Q: The target is a Complex 1 LYR protein domain-containing protein from Chromadorea, possibly just one domain: MASSISRATWVQLYKDLHRAAREFPQYNYREFSKRRIRDYFVENRNVTDQEELVKLYKFGKDQLAAIKRQTTISKLLPASKLVIEQ

The starting binder is a nanobody, numbered sequentially rather than by an antibody scheme: EVQLVESGGGVVQPGGSLRLSCAASGGWLVFYSMYWYRQAAGIERELIATITWFGKKNYVDSVKGRFTISRDNSENTMYLQMNSLRAEDTGLYYCARSKDPDRPPDNWGQGTLVTVSS

Where do they meet?

A: On a mostly helical surface. Every structure and outcome here is predicted, and none rests on measurement. In the binder's CDR1 loop, Phe31 nestles among target Tyr29, Phe32, Ser33, Arg36, Ile37 and Ile67, while Trp28 meets target Gln70 and Tyr32 meets target Phe32. In CDR2, Trp53 lies against target Arg36, Ile37 and Gln63, and Phe54 against target Tyr40 and Phe59. CDR3 and the framework add further contacts.

Q: Is the effect on affinity of leucine in place of both Phe31 and Lys99 positive, negative or null?

A: Negative, by prediction, so the starting design remains the template, the best design so far. Binder Phe31 fills a largely hydrophobic patch, and Lys99 rests against target Phe32 and Ile84, hydrogen-bonding to the latter's backbone. Leucine offers neither a ring nor an amine, but the mutant cannot be placed reliably, so its contacts are unknown.

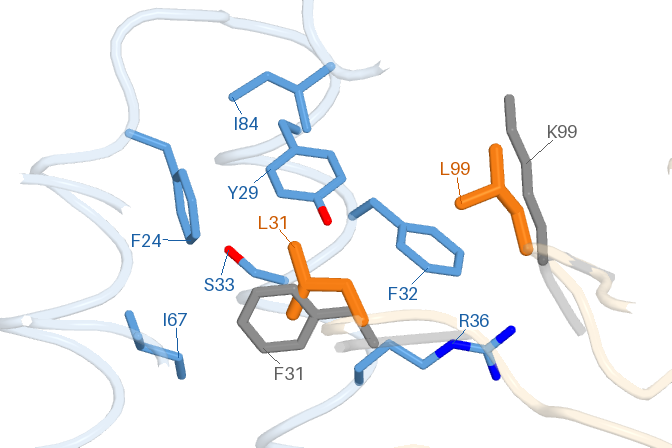
Leucine in place of Phe31 and Lys99, with old side chains gray, new ones orange, and target residues including Phe32, Arg36 and Ile84 blue. These views use one predicted model apiece and draw its polar contacts as dashes; the text follows the consensus of the predictions, so the two can differ.

Q: What are methionine in place of Phe31 and asparagine in place of Lys99 likely to do to binding?

A: The prediction is that they diminish it. No dependable complex emerges. Methionine lacks the flat face of Phe31, and asparagine is probably too short to lie along target Phe32 as lysine does. Either could be responsible.

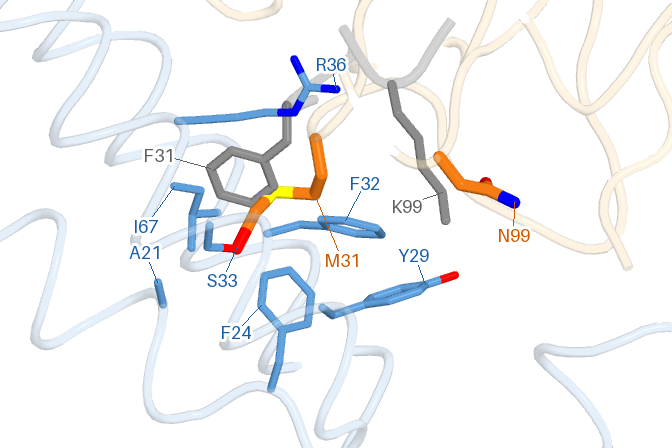
Methionine in place of Phe31 and asparagine in place of Lys99, near target Tyr29, Phe32 and Arg36.

Q: How does binding shift, if at all, with leucine in place of Phe31 and methionine in place of Trp53?

A: It is computed to shift downward. Both original rings touch target Arg36 and Ile37, and smaller aliphatic side chains may cover them poorly, though the mutant's position is uncertain.

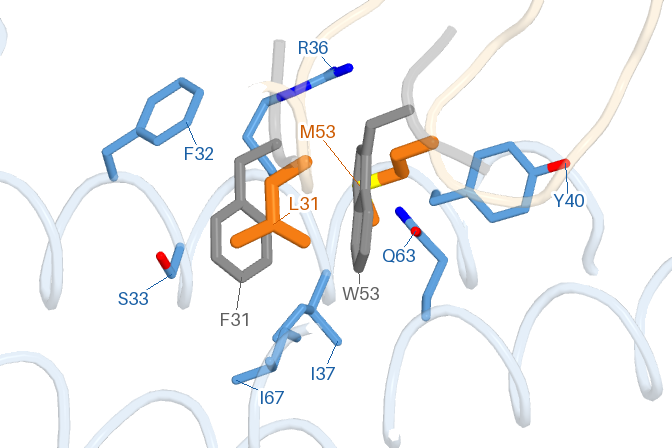
Leucine in place of Phe31 and methionine in place of Trp53, near target Arg36, Ile37 and Gln63.

Q: Does glutamate in place of Phe31 weaken or strengthen the association?

A: It weakens the predicted association. No trustworthy arrangement results, but a carboxylate would presumably be costly to bury beside target Ile37 and Ile67, even with target Arg36 nearby.

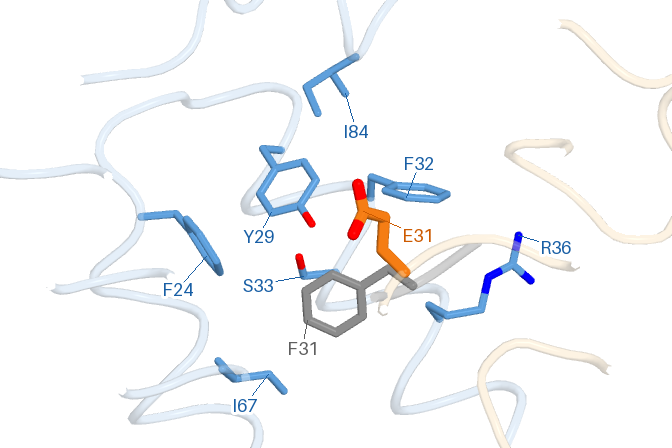
Glutamate in place of Phe31, overlaid on the template's pose, near target Phe32, Arg36 and Ile67.

Q: Would tyrosine in place of Phe31 and arginine in place of Tyr32 give me a better binder?

A: No, a worse one is expected, with no settled pose. Tyrosine brings a hydroxyl into a hydrophobic patch, while arginine removes the aromatic partner of target Phe32 and adds positive charge near an arginine-bearing helix. These possible costs cannot be separated.

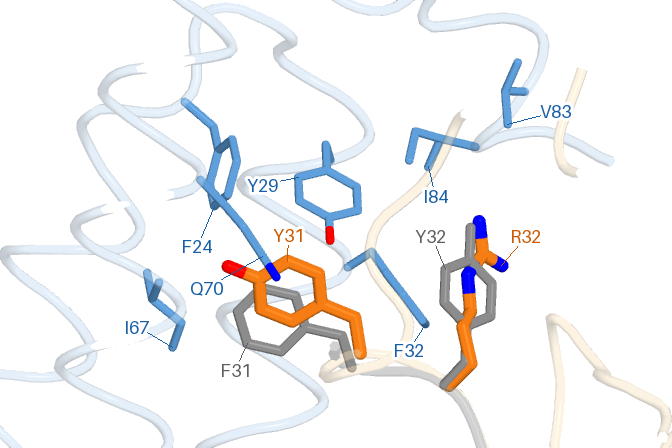
Tyrosine in place of Phe31 and arginine in place of Tyr32, overlaid on the template's pose, near target Tyr29, Phe32 and Ile67.

Q: Is the effect of glutamine in place of Trp53 and tryptophan in place of Lys99 positive, negative or null?

A: Negative for predicted affinity. Glutamine gives up the broad ring lying against target Arg36, and tryptophan may be too bulky for lysine's spot. Without a reliable structure, both explanations are conjecture.

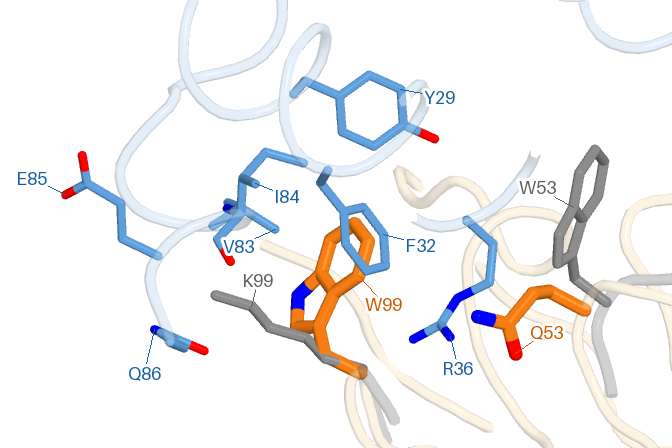
Glutamine in place of Trp53 and tryptophan in place of Lys99, overlaid on the template's pose, near target Phe32, Arg36 and Ile84.

Q: What are methionine in place of Trp28 and leucine in place of Phe54 likely to do?

A: They are predicted to enhance binding greatly, and this mutant becomes the template. The binder shifts on the target. Met28 reaches target Phe24 and Tyr29 as well as Gln70, while Leu54 keeps target Tyr40 but leaves Phe59. Binder Val30 gains target Ala66 and loses its backbone hydrogen bond to target Tyr29, and Trp53 gains target Asp39. A smaller side chain may let the loops settle better, though this pair alone cannot show which replacement matters.

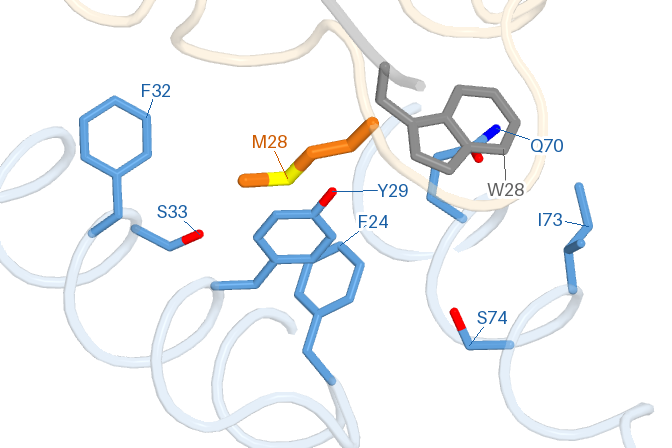
Methionine in place of Trp28, near target Phe24, Tyr29 and Gln70.

Q: Can you tell me how binding shifts with aspartate in place of Tyr32?

A: Sharply downward, in the prediction. The ring contact with target Phe32 is given up, and no convincing complex forms. A short, charged side chain seems a poor partner for that aromatic surface.

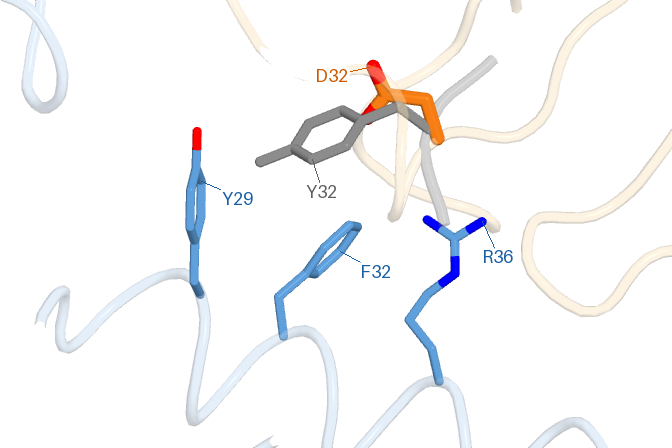
Aspartate in place of Tyr32, near target Tyr29, Phe32 and Arg36.

Q: Does phenylalanine in place of both Trp53 and Leu54 weaken or strengthen the association?

A: It greatly weakens the modelled association. Phe53 keeps target Arg36 and Asp39 but loses Tyr40, which tryptophan reaches. Phe54 touches target Asp39 and Glu43 besides Tyr40, and binder Asn73 loses its hydrogen bond to target Gln63. A ring beside acidic residues may be poor compensation for those losses.

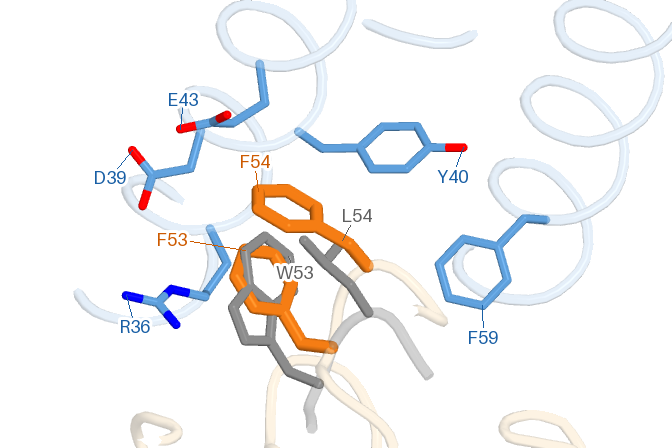
Phenylalanine in place of Trp53 and Leu54, near target Arg36, Asp39, Tyr40 and Glu43.

Q: Would ordering phenylalanine in place of Gly27 and leucine in place of Phe31 get me a better binder?

A: No, a far worse one is predicted, and its placement is unresolved. Gly27 only grazes target Tyr29 and Gln70, but its flexibility may help shape CDR1. Losing the Phe31 ring could also account for the drop.

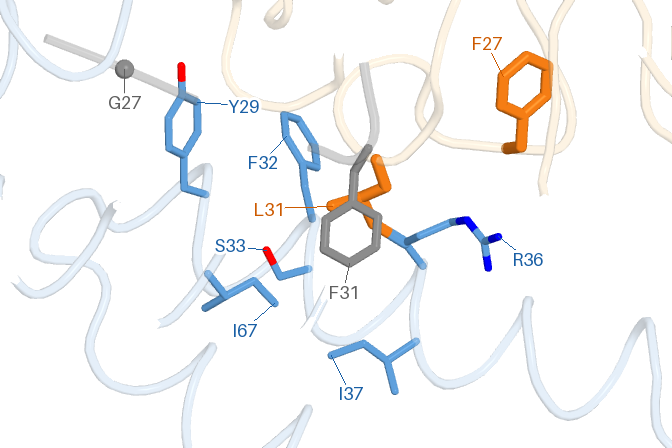
Phenylalanine in place of Gly27 and leucine in place of Phe31, near target Tyr29, Phe32 and Ile67.

Q: Is tryptophan in place of Met28 positive, negative or null for affinity?

A: Positive, as computed, and this becomes the template. Trp28 keeps methionine's contacts with target Phe24, Tyr29 and Gln70 and extends to Pro25 and Gln26, so the larger ring probably helps by covering that target loop. Binder Val30 regains its backbone hydrogen bond to target Tyr29, and Ser74 gains one to target Gln70. Only Leu54 now differs from the start, which credits the earlier gain to leucine.

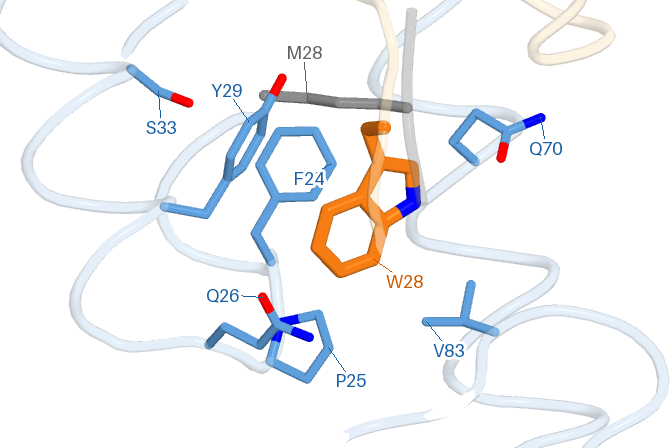
Tryptophan in place of Met28, near target Phe24, Pro25, Gln26 and Tyr29.

Q: What are phenylalanine in place of Val30 and arginine in place of Leu54 likely to do?

A: They are expected to diminish binding. Phe30 gains target Phe24, Ala66, Ile67 and Gln70. Arg54 keeps target Tyr40, adding Phe59 and a salt bridge to Glu43, while binder Trp53 loses target Asp39. These mostly richer contacts do not explain the decline.

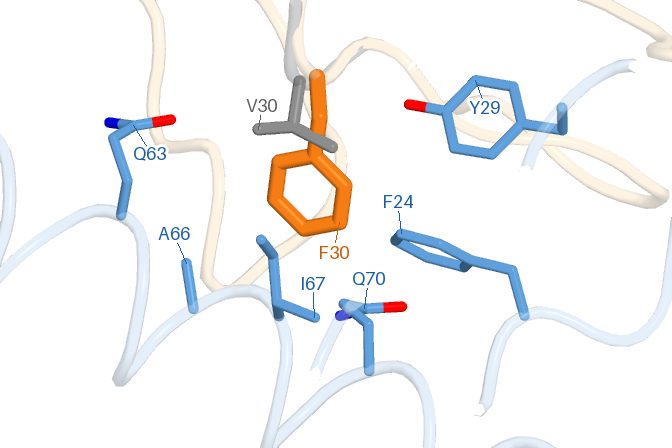
Phenylalanine in place of Val30, near target Phe24, Ala66, Ile67 and Gln70.

Q: How does binding shift with asparagine in place of binder Ser33 and glycine in place of Ser98?

A: It is predicted to shift upward, and both replacements join the template. Neither serine contacts the target steadily, nor does Gly98, and Asn33 only brushes target Arg36. Elsewhere, Leu54 gains target Phe59, and binder Asp100 loses its salt bridge to target Arg36. The benefit may come indirectly through loop shape, and cannot be assigned to either replacement.

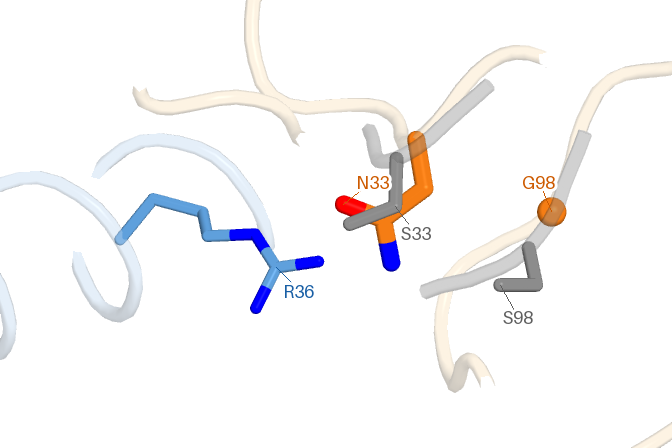
Asparagine in place of binder Ser33 and glycine in place of Ser98, with target Arg36.

Q: Do glutamate in place of Tyr32 and glycine in place of Lys99 weaken or strengthen the association?

A: They weaken it, by prediction. Glu32 still touches target Phe32 but loses Tyr29. Gly99 gives up lysine's contact with target Phe32 and its backbone hydrogen bond to target Arg36. Removing a positive charge near target Arg35 apparently does not make up for this.

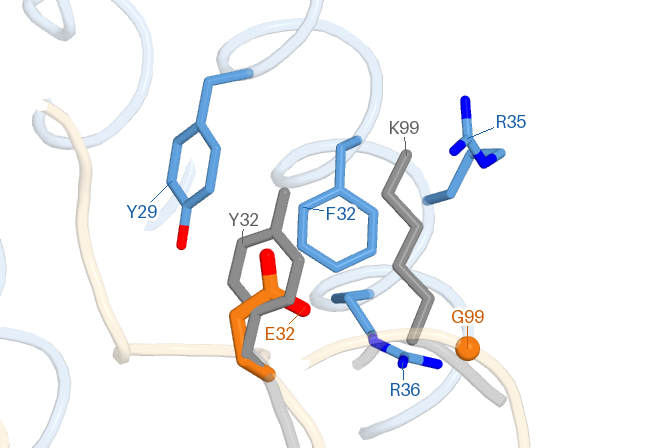
Glutamate in place of Tyr32 and glycine in place of Lys99, near target Tyr29, Phe32, Arg35 and Arg36.

Q: Would methionine in place of Trp28 give me a better binder than I have now?

A: No, the computed result is a worse one. Target Pro25 and Gln26 drop out of reach, and Val30 loses its backbone hydrogen bond to target Tyr29. This mirrors the reverse replacement, again suggesting that covering the loop matters.

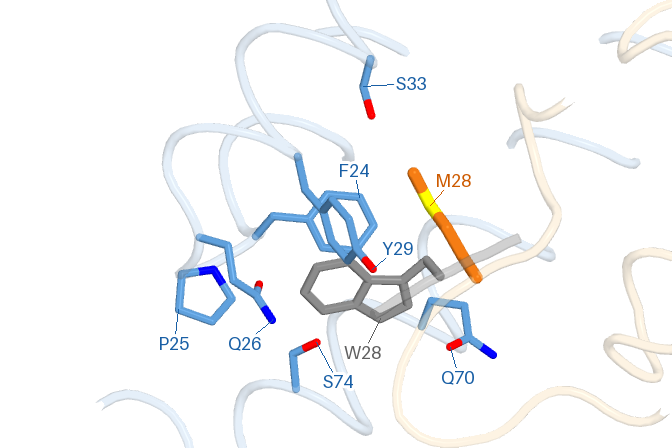
Methionine in place of Trp28, near target Phe24, Pro25, Gln26 and Tyr29.

Q: Is the effect of glutamine in place of Phe31 positive, negative or null?

A: Strongly negative for predicted affinity, with no credible pose. Glutamine is neutral, so the trouble at this position probably goes beyond charge to the loss of a nonpolar ring among target Phe32, Ile37 and Ile67.

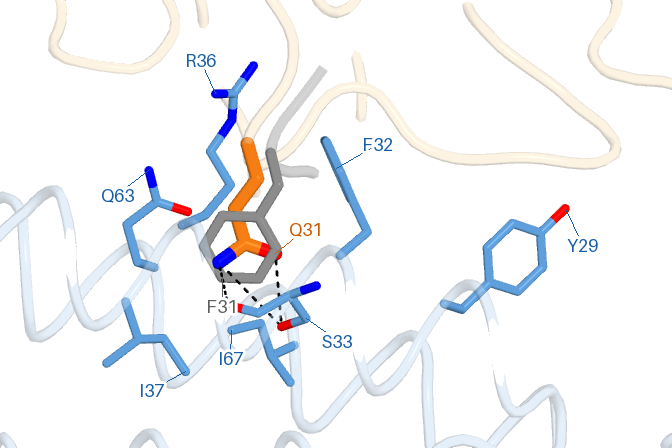
Glutamine in place of Phe31, near target Phe32, Arg36, Ile37 and Ile67.

Q: What are glutamate in place of Tyr32 and tryptophan in place of Leu54 likely to do?

A: They are predicted to diminish binding severely. Glu32 again loses target Tyr29, and Trp54 touches target Phe59 but no longer Tyr40. Both changes reduce contact with the target's aromatic residues, which may outweigh a new backbone hydrogen bond between Trp28 and target Tyr29.

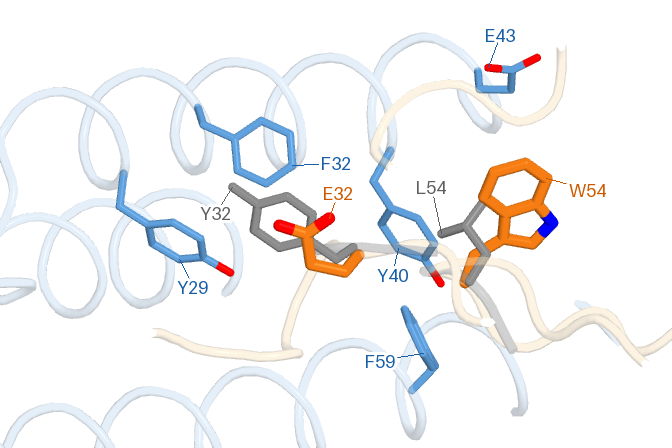
Glutamate in place of Tyr32 and tryptophan in place of Leu54, near target Tyr29, Phe32, Tyr40 and Phe59.

Q: Which design comes out best overall?

A: The one with asparagine in place of binder Ser33, leucine in place of Phe54 and glycine in place of Ser98. It is predicted to bind far better than the start, with a confidently modelled interface: EVQLVESGGGVVQPGGSLRLSCAASGGWLVFYNMYWYRQAAGIERELIATITWLGKKNYVDSVKGRFTISRDNSENTMYLQMNSLRAEDTGLYYCARGKDPDRPPDNWGQGTLVTVSS

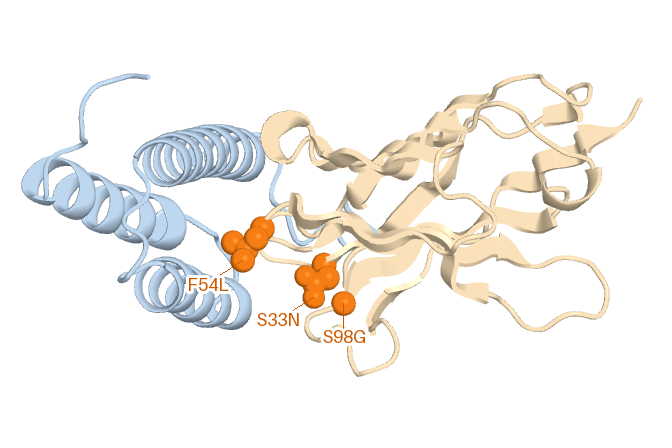
The final complex, target pale blue and binder pale orange, with side chains that differ from the start as orange spheres.

Q: What does this target want from a binder?

A: The predictions favor an aromatic CDR1: tryptophan at 28 over the target's Phe24 to Gln26 loop, phenylalanine at 31 among target Phe32, Arg36, Ile37 and Ile67, and tyrosine at 32 against target Tyr29 and Phe32. At 54 they prefer leucine to phenylalanine beside target Tyr40 and Phe59. Keeping Trp53 and Lys99, and combining Asn33 with Gly98, also look favorable, though that evidence comes only from paired replacements. Framework Asn73, Ser74 and Glu75 supply polar contacts with target Gln63, Arg69 and Gln70, but their importance is untested.

The predictions argue against polar or charged side chains at 31 and acidic ones at 32, and more tentatively against aliphatic ones at 31 and extra bulk at 27, 30 or 54. Added contacts, even a salt bridge, do not guarantee better predicted binding.